Minibinder replacements against an excisionase family DNA binding protein

The target is an excisionase family DNA binding protein from Sphingomonadaceae.

Target sequence: MKDKRAPGDAAQGKTVPHYERLAVRIPVAVQMLGIGRSRIYELIQAGEIETIKIGSSTLLPVEGLIKFIETRRSAESSII

Starting minibinder: SEREELEAYYYRNDKETLEEIIEEIRKEEKDPEKARRKIIEALKVFYELAKRAGMPLLAKFFEKLIEEYEKLAQ

Here is the predicted structure of the unmutated complex.
């Protein structure tokens, strides 16, 4: 499987309440969110996704990815 | 217990991620002492994340790894 698609459950209001690890690297975050690497970097720069740098490695805490998903879900269901 | 199984599953998964980071550190950092310090930094990140997640057994696993790497400097 060359390309992984965004999980429909994560996009459809059924979230994975636990991604059974504390942090992921960018390629896994691409798979989890279903958005491109450039878009993820834009979100990081905008402060919407938490990161931690270790040398040249970038770690994304899973709790921060879940918070991002929840924030977008709230914005999409805006009433007004 | 279910809690112990969950934290053990987290450890296995996070260890895979950590091993990738360690491999990159050793590849980029030729000085073994500097590499060791960066590895300890990485372990401390996972330790703090485990504490933040309310996973004391997982935090303890990372704490023990930190101690082992600190002893290698002796």
């Amino acid at each position: 499987m060359k390309d992984k698609r965004a999980p429909g459950d994560a996009a459809q209001g059924k979230t994975v309440p636990h991604y059974e690890r504390l942090a992921v690297r960018i390629p896994v975050a691409v798979q989890m969110l279903g958005i491109g690497r450039s878009r993820i970097y834009e979100l990081i720069q905008a402060g919407e996704i938490e990161t931690i740098k270790i040398g040249s490695s970038t770690l994304l805490p899973v709790e921060g990815l879940i918070k991002f998903i929840e924030t977008r879900r709230s914005a999409e269901s805006s009433i007004i | 217990s279910e809690r112990e199984e969950l934290e053990a599953y987290y450890y296995r998964n996070d260890k895979e991620t950590l091993e990738e980071i360690i491999e990159e550190i050793r590849k980029e950092e030729k000085d073994p002492e500097k590499a060791r310090r960066k590895i300890i930094e990485a372990l401390k990140v996972f330790y703090e994340l485990a504490k933040r997640a309310g996973m004391p057994l997982l935090a303890k696993f990372f704490e023990k790894l930190i101690e082992e790497y600190e002893k290698l400097a002796q």

All structures and outcomes here come from computational prediction, and none has been measured.

1. The first step replaces F with L at position 46 of the starting design, our initial template, and predicted affinity is far lower. From the binder's second helix, F46 rests against target A23 and L59. Leucine meets target I54 instead, and several surrounding contacts rearrange. It is probably too small to fill the hydrophobic space the ring occupies, so F46 stays.

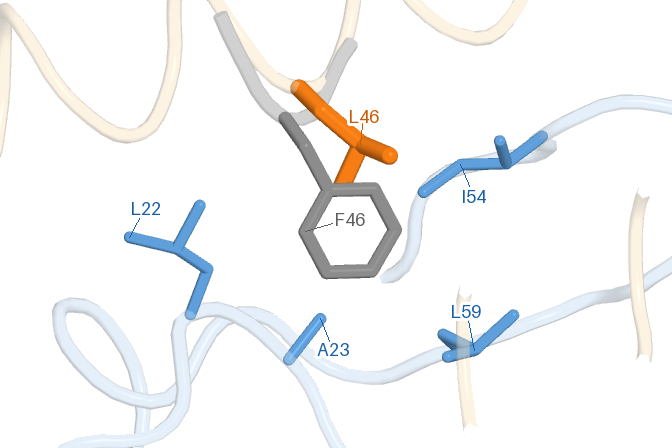
F to L at position 46, with the old side chain gray, the new one orange, and target L22, A23, I54 and L59 blue. Throughout, dashed lines are the polar contacts of just the one model drawn; the text goes by what most predictions agree on, which may be fewer bonds.

2. Y to L at position 9, T to A at position 17 and E to V at position 28 together leave predicted affinity about the same. Along the binder's first helix, L9 fits more closely against target E20 and A17 still touches target R25, while V28 gives up a hydrogen bond to target S56. These effects may be small or may cancel. The template is unchanged.

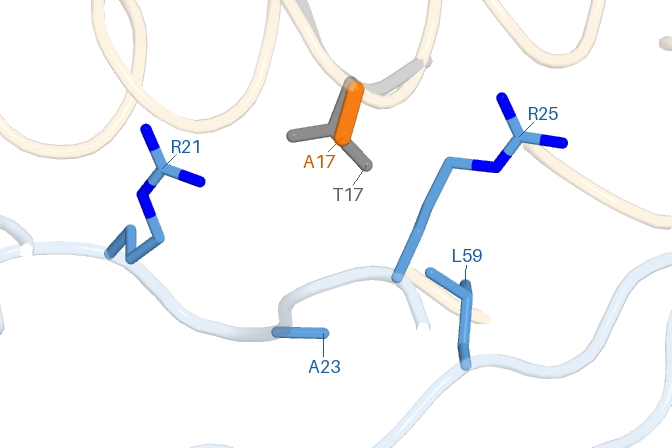
T to A at position 17, with target R21, A23, R25 and L59.

3. With D to Y at position 14, the design ranks far worse. The template's aspartate, in the first helix, lies against target R21 and L22 and hydrogen bonds to the L22 backbone. The variant has no reliably predicted placement, so I can only suggest that a bulky ring cannot fit so near the target's main chain.

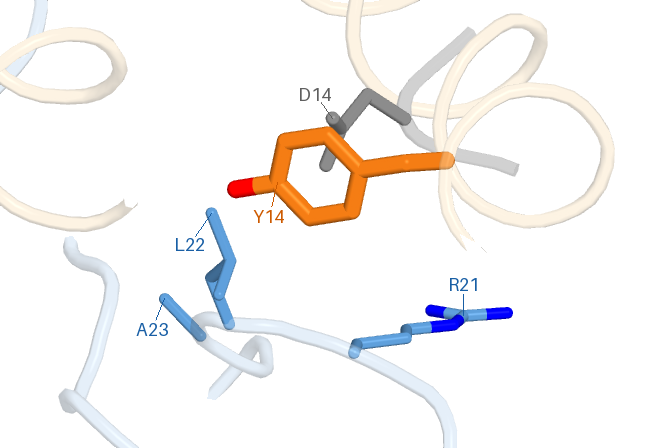
D to Y at position 14, with target R21, L22 and A23.

4. Replacing A with Q at position 42 sharply decreases predicted affinity. Either residue contacts target I54 from the second helix, and the only contact lost is between binder T17 and target R25. That hardly explains so large a drop, though a longer, polar side chain may sit poorly against isoleucine.

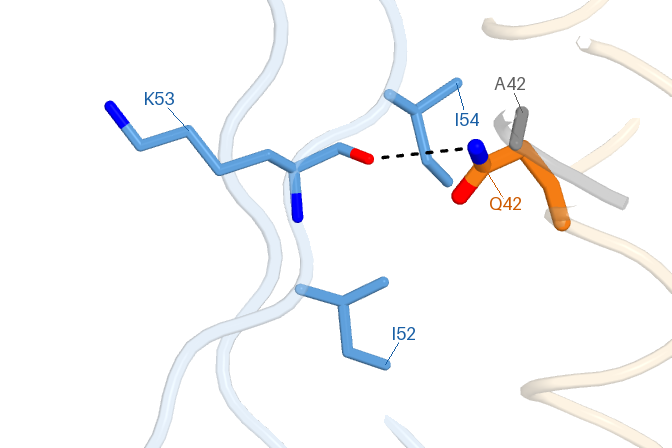
A to Q at position 42, beside target I52, K53 and I54.

5. This step combines Y to A at position 10, T to N at position 17 and E to Q at position 20, and it ranks far worse. Binder Y10 covers target E20, R21 and L22 and hydrogen bonds to the backbone of target Y19, whereas alanine scarcely reaches that stretch. Binder Q20 loses the salt bridge to target R25, and binder N17 trades contact with R25 for a bond to the backbone of target A23. I suspect the missing ring, but the replacements cannot be separated.

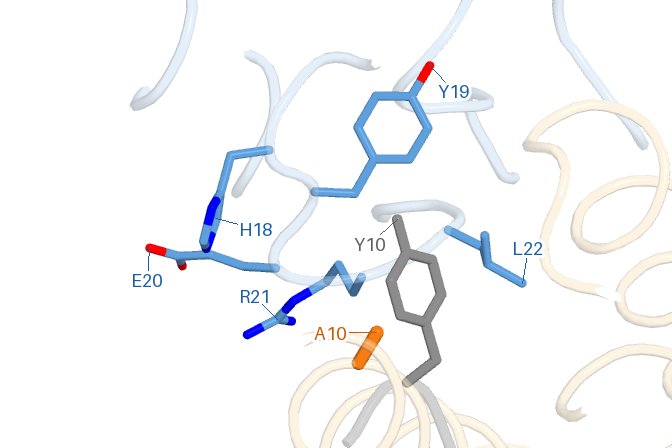
Y to A at position 10, along target H18 through L22.

6. Predicted affinity is lower with A to F at position 42. The ring keeps alanine's contact with target I54 and also reaches target L59, but binder T17 again leaves target R25. Phenylalanine costs less than glutamine did, which suggests that this site tolerates hydrophobic bulk better than polar bulk while preferring a small residue. The template keeps A42.

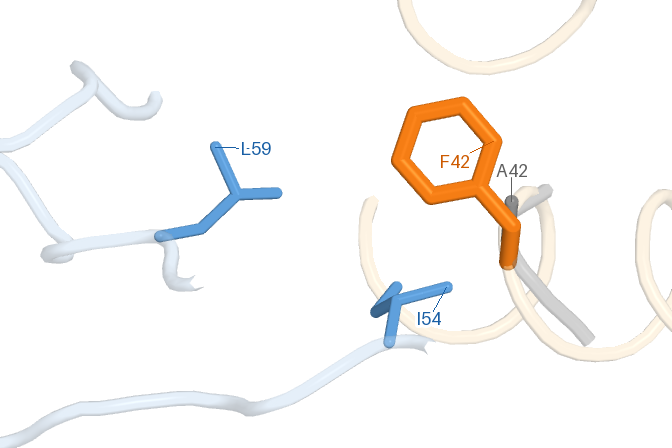
A to F at position 42 near target I54 and L59, with the old binder laid onto the new pose.

7. E to D at position 24 makes little difference to predicted affinity and is not carried forward. The shorter acid on the first helix retains the salt bridge to target R25 but loses the hydrogen bond to target S57. The charge pairing seems to be the more useful of the two interactions.

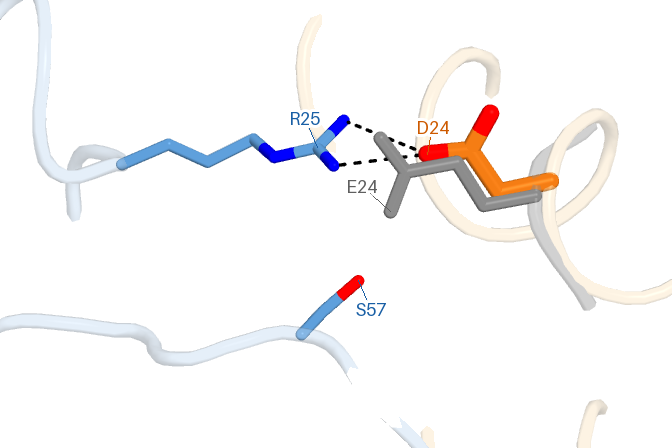
E to D at position 24, with target R25 and S57.

8. Replacing Y with R at position 9 increases predicted affinity. The tyrosine only grazes target E20, while arginine lies along it and forms a salt bridge. A long, positive side chain suits this acidic loop residue, and the new pairing is the likely source of the gain. The design with R9 becomes the template.

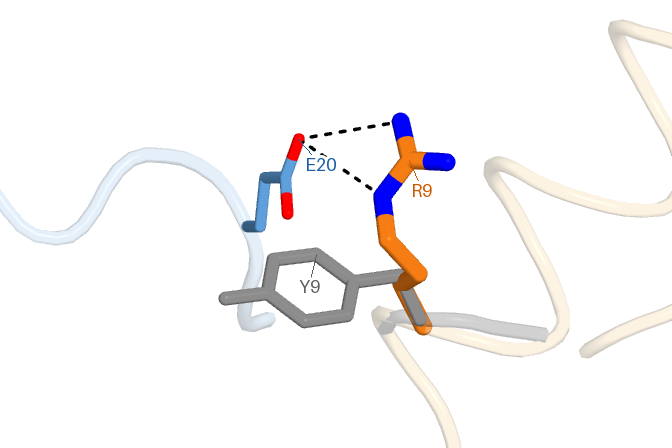
Y to R at position 9, beside target E20.

9. Next come D to W at position 14, A to R at position 42 and V to M at position 45, which together rank far worse. In the template, D14 bonds to the backbone of target L22, A42 touches target I54, and V45 touches target I52 and I54. The variant's placement is too uncertain to read contacts from. Crowding is plausible, since all three side chains grow.

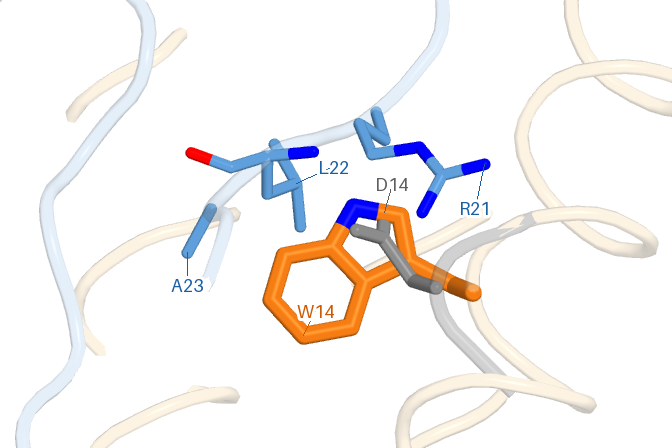
D to W at position 14 near target R21, L22 and A23, with the variant laid onto the earlier design's pose.

10. D to N at position 14 gives a much lower predicted affinity. Asparagine preserves the contacts with target R21 and L22 and even adds a hydrogen bond to the backbone of target E20. Nearby, binder N13 and T17 lose their packing against target R21 and R25, respectively. Because the shape barely changes, the negative charge may be what matters, perhaps through its proximity to target R21.

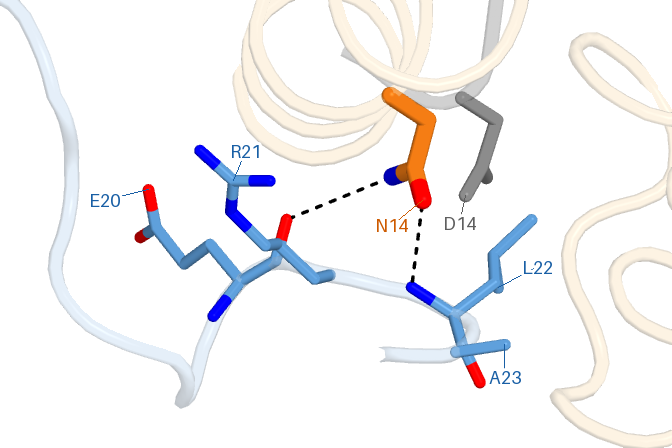
D to N at position 14, along target E20 through A23.

11. With A to K at position 42, L to Y at position 49 and A to H at position 53, predicted affinity decreases steeply. All three sit on the second helix, where the template's L49 nestles among target L22, I52 and P61, flanked by the two alanines. No dependable arrangement is predicted for the variant. Larger, more polar residues may keep this helix from seating.

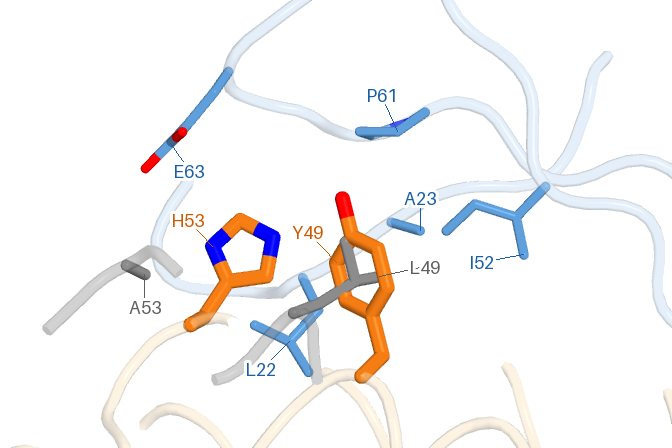
L to Y at position 49 and A to H at position 53, with target L22, I52, P61 and E63.

12. The design carrying R to H at position 9, E to K at position 16 and L to M at position 49 ranks worse. Binder H9 offers target E20 a hydrogen bond in place of a salt bridge, and binder K16 loses the bridge to target R21. Binder M49 keeps target L22 but exchanges target I52 and P61 for A23. Both the lost charge pairs and the shifted packing could contribute.

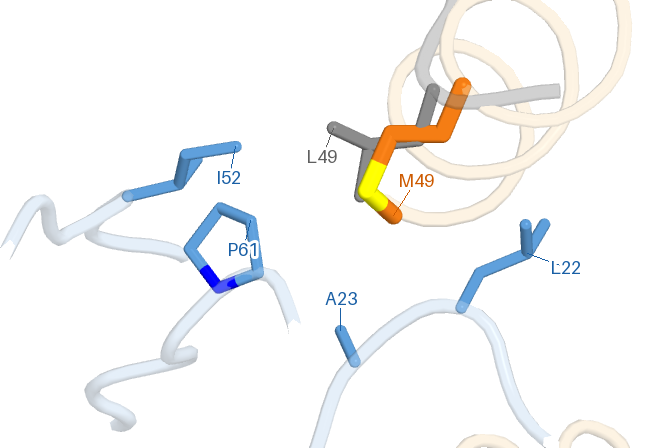
L to M at position 49, among target L22, A23, I52 and P61.

13. Predicted affinity is far lower after N to S at position 13, D to E at position 14 and E to Q at position 28. Binder S13 and E14 retain the hydrogen bonds to the target backbone, but binder Q28 only brushes target S56, and binder E20 loses its salt bridge to target R25. Keeping those backbone bonds with side chains of different lengths may displace the first helix, although no single replacement can be blamed.

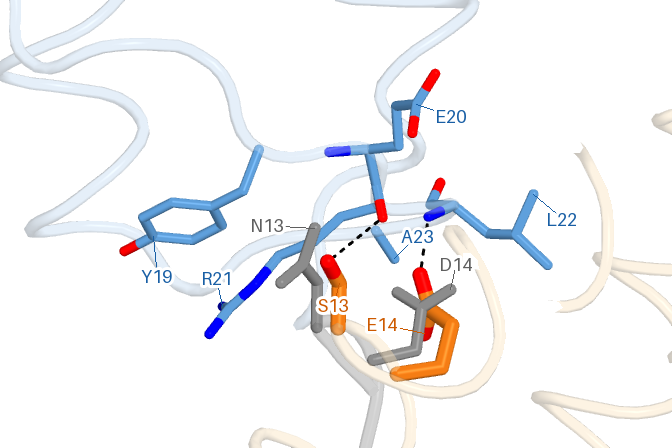
D to E at position 14 and N to S at position 13, along target Y19 through A23.

14. Y to F at position 10, A to P at position 50 and M to Y at position 55 decrease predicted affinity. Binder F10 keeps the ring contacts but has no hydroxyl for the backbone of target Y19. Binder P50 and the loop residue Y55 both press closer to target L22 than their predecessors. The lost hydrogen bond, or strain from proline in the second helix, may outweigh that extra packing.

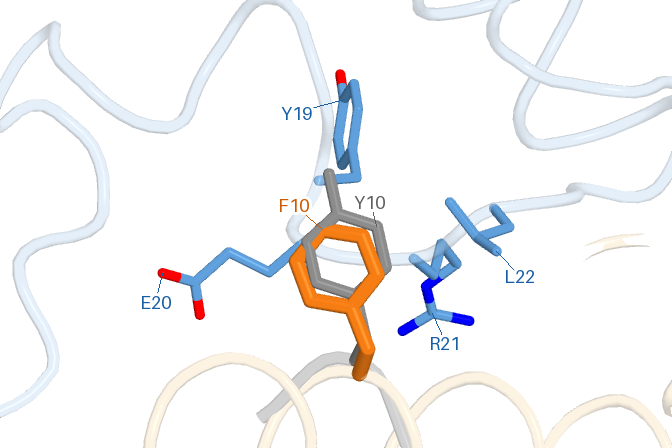
Y to F at position 10, with target Y19 through L22.

15. This step makes L to K at position 6, Y to H at position 10 and A to Y at position 53, and ranks far worse. Binder K6 loses a faint contact with target E20, and binder H10 no longer reaches target Y19 or L22. Binder Y53 settles against target L22 and E63, while binder R52 loses its salt bridge to that glutamate. Losses on both helices probably add up.

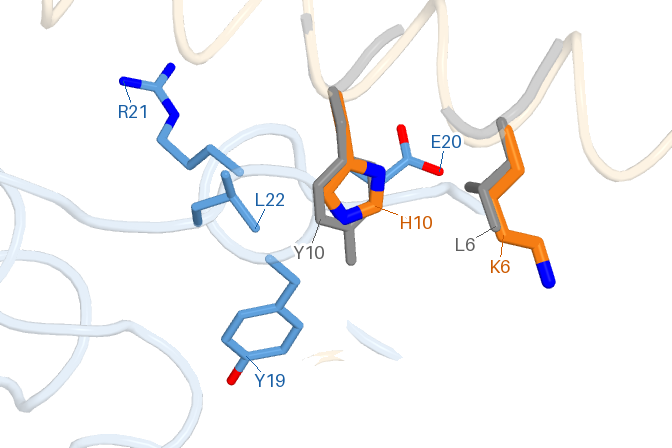
Y to H at position 10 and L to K at position 6, with target Y19 through L22.

16. Combining Y to L at position 10, N to S at position 13 and R to K at position 52 lowers predicted affinity greatly. Binder L10 loses target Y19 and L22, and binder S13 this time makes no bond to the backbone of target E20. Binder K52 pairs only with target E50, whereas arginine's broader charged group also engages target E63. Any of these losses could matter.

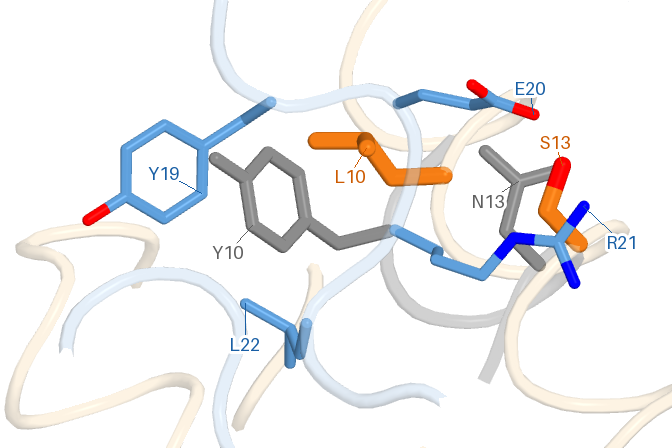
Y to L at position 10 and N to S at position 13, with target Y19 through L22.

17. With Y to H at position 10, T to F at position 17 and E to A at position 20, the design ranks worse. Binder H10 again misses target Y19 and L22, and binder A20 cannot pair with target R25. Binder F17 spreads beyond threonine's partners, target R21 and R25, onto A23, V24 and L59. That packing might explain why the drop is smaller than in step 15, but the other replacements differ too.

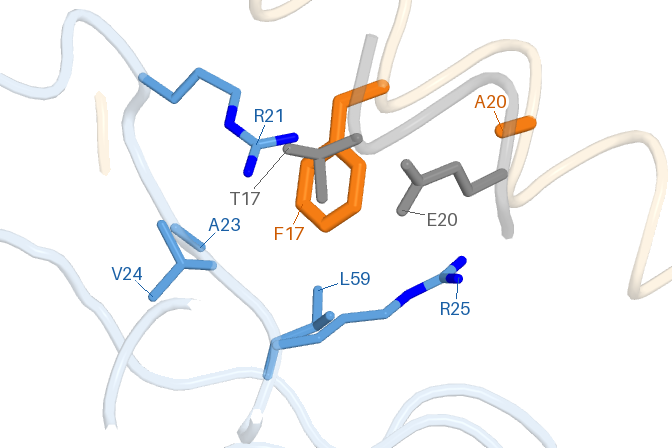
T to F at position 17 and E to A at position 20, with target R21, A23, V24, R25 and L59.

18. With E to I at position 20, I to V at position 21 and K to L at position 38, predicted affinity is higher. Binder I20 replaces the salt bridge to target R25 with packing, and binder V21 joins it there, leaving target I54 and L59. Binder L38 meets target G55, where lysine only skimmed I54, and binder F46 gains contact with target A23. Nonpolar contact, perhaps along the arginine's aliphatic stem, appears to repay the lost charge pair. All three replacements enter the template, with their individual shares unknown.

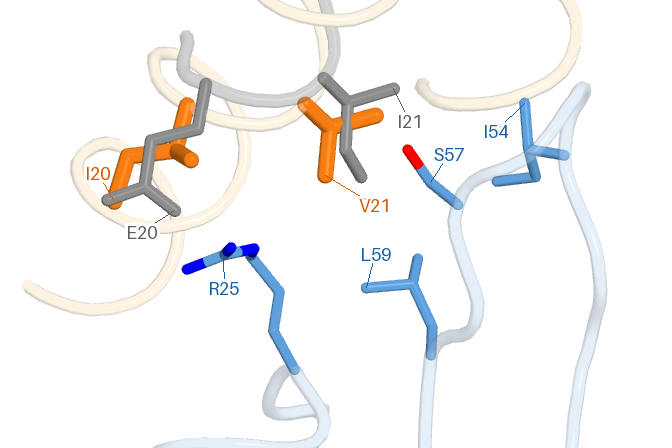
I to V at position 21 and E to I at position 20, with target R25, I54, S57 and L59.

The best-ranked design overall carries R9 from step 8 and I20, V21 and L38 from step 18. It ranks better than the start, and its interface is predicted with confidence.

Final sequence: SEREELEARYYRNDKETLEIVIEEIRKEEKDPEKARRLIIEALKVFYELAKRAGMPLLAKFFEKLIEEYEKLAQ

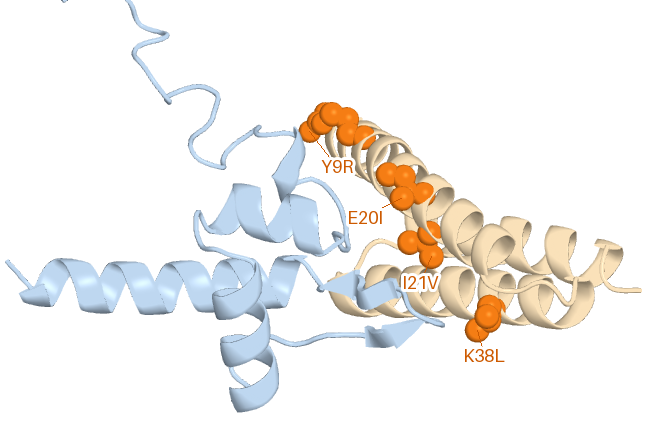
The whole final complex, with the target pale blue, the binder pale orange and the side chains that differ from the start as orange spheres.

The predictions favor a first helix that reads the target's E20 to L22 loop closely. Binder D14 is the clearest requirement, since even asparagine fares badly. Binder Y10 and N13 also seem worth keeping, though they were changed only alongside other positions. Charges should complement the loop, with binder R9 facing target E20 and binder E16 facing target R21. Around target R25, the favored arrangement is an acid, E or D, at binder position 24, with branched hydrophobic residues at 20 and 21.

On the second helix, the predictions favor hydrophobic side chains of matched size: L38 at target G55, small A42 and V45 at target I54, aromatic F46 over target A23 and L59, and L49 against target L22 and P61. Binder R52 completes this face by pairing with target E50 and E63. The things to avoid are enlarging position 42, shrinking position 46, and adding bulk or removing charge at position 14. Extra contacts alone do not ensure higher predicted affinity.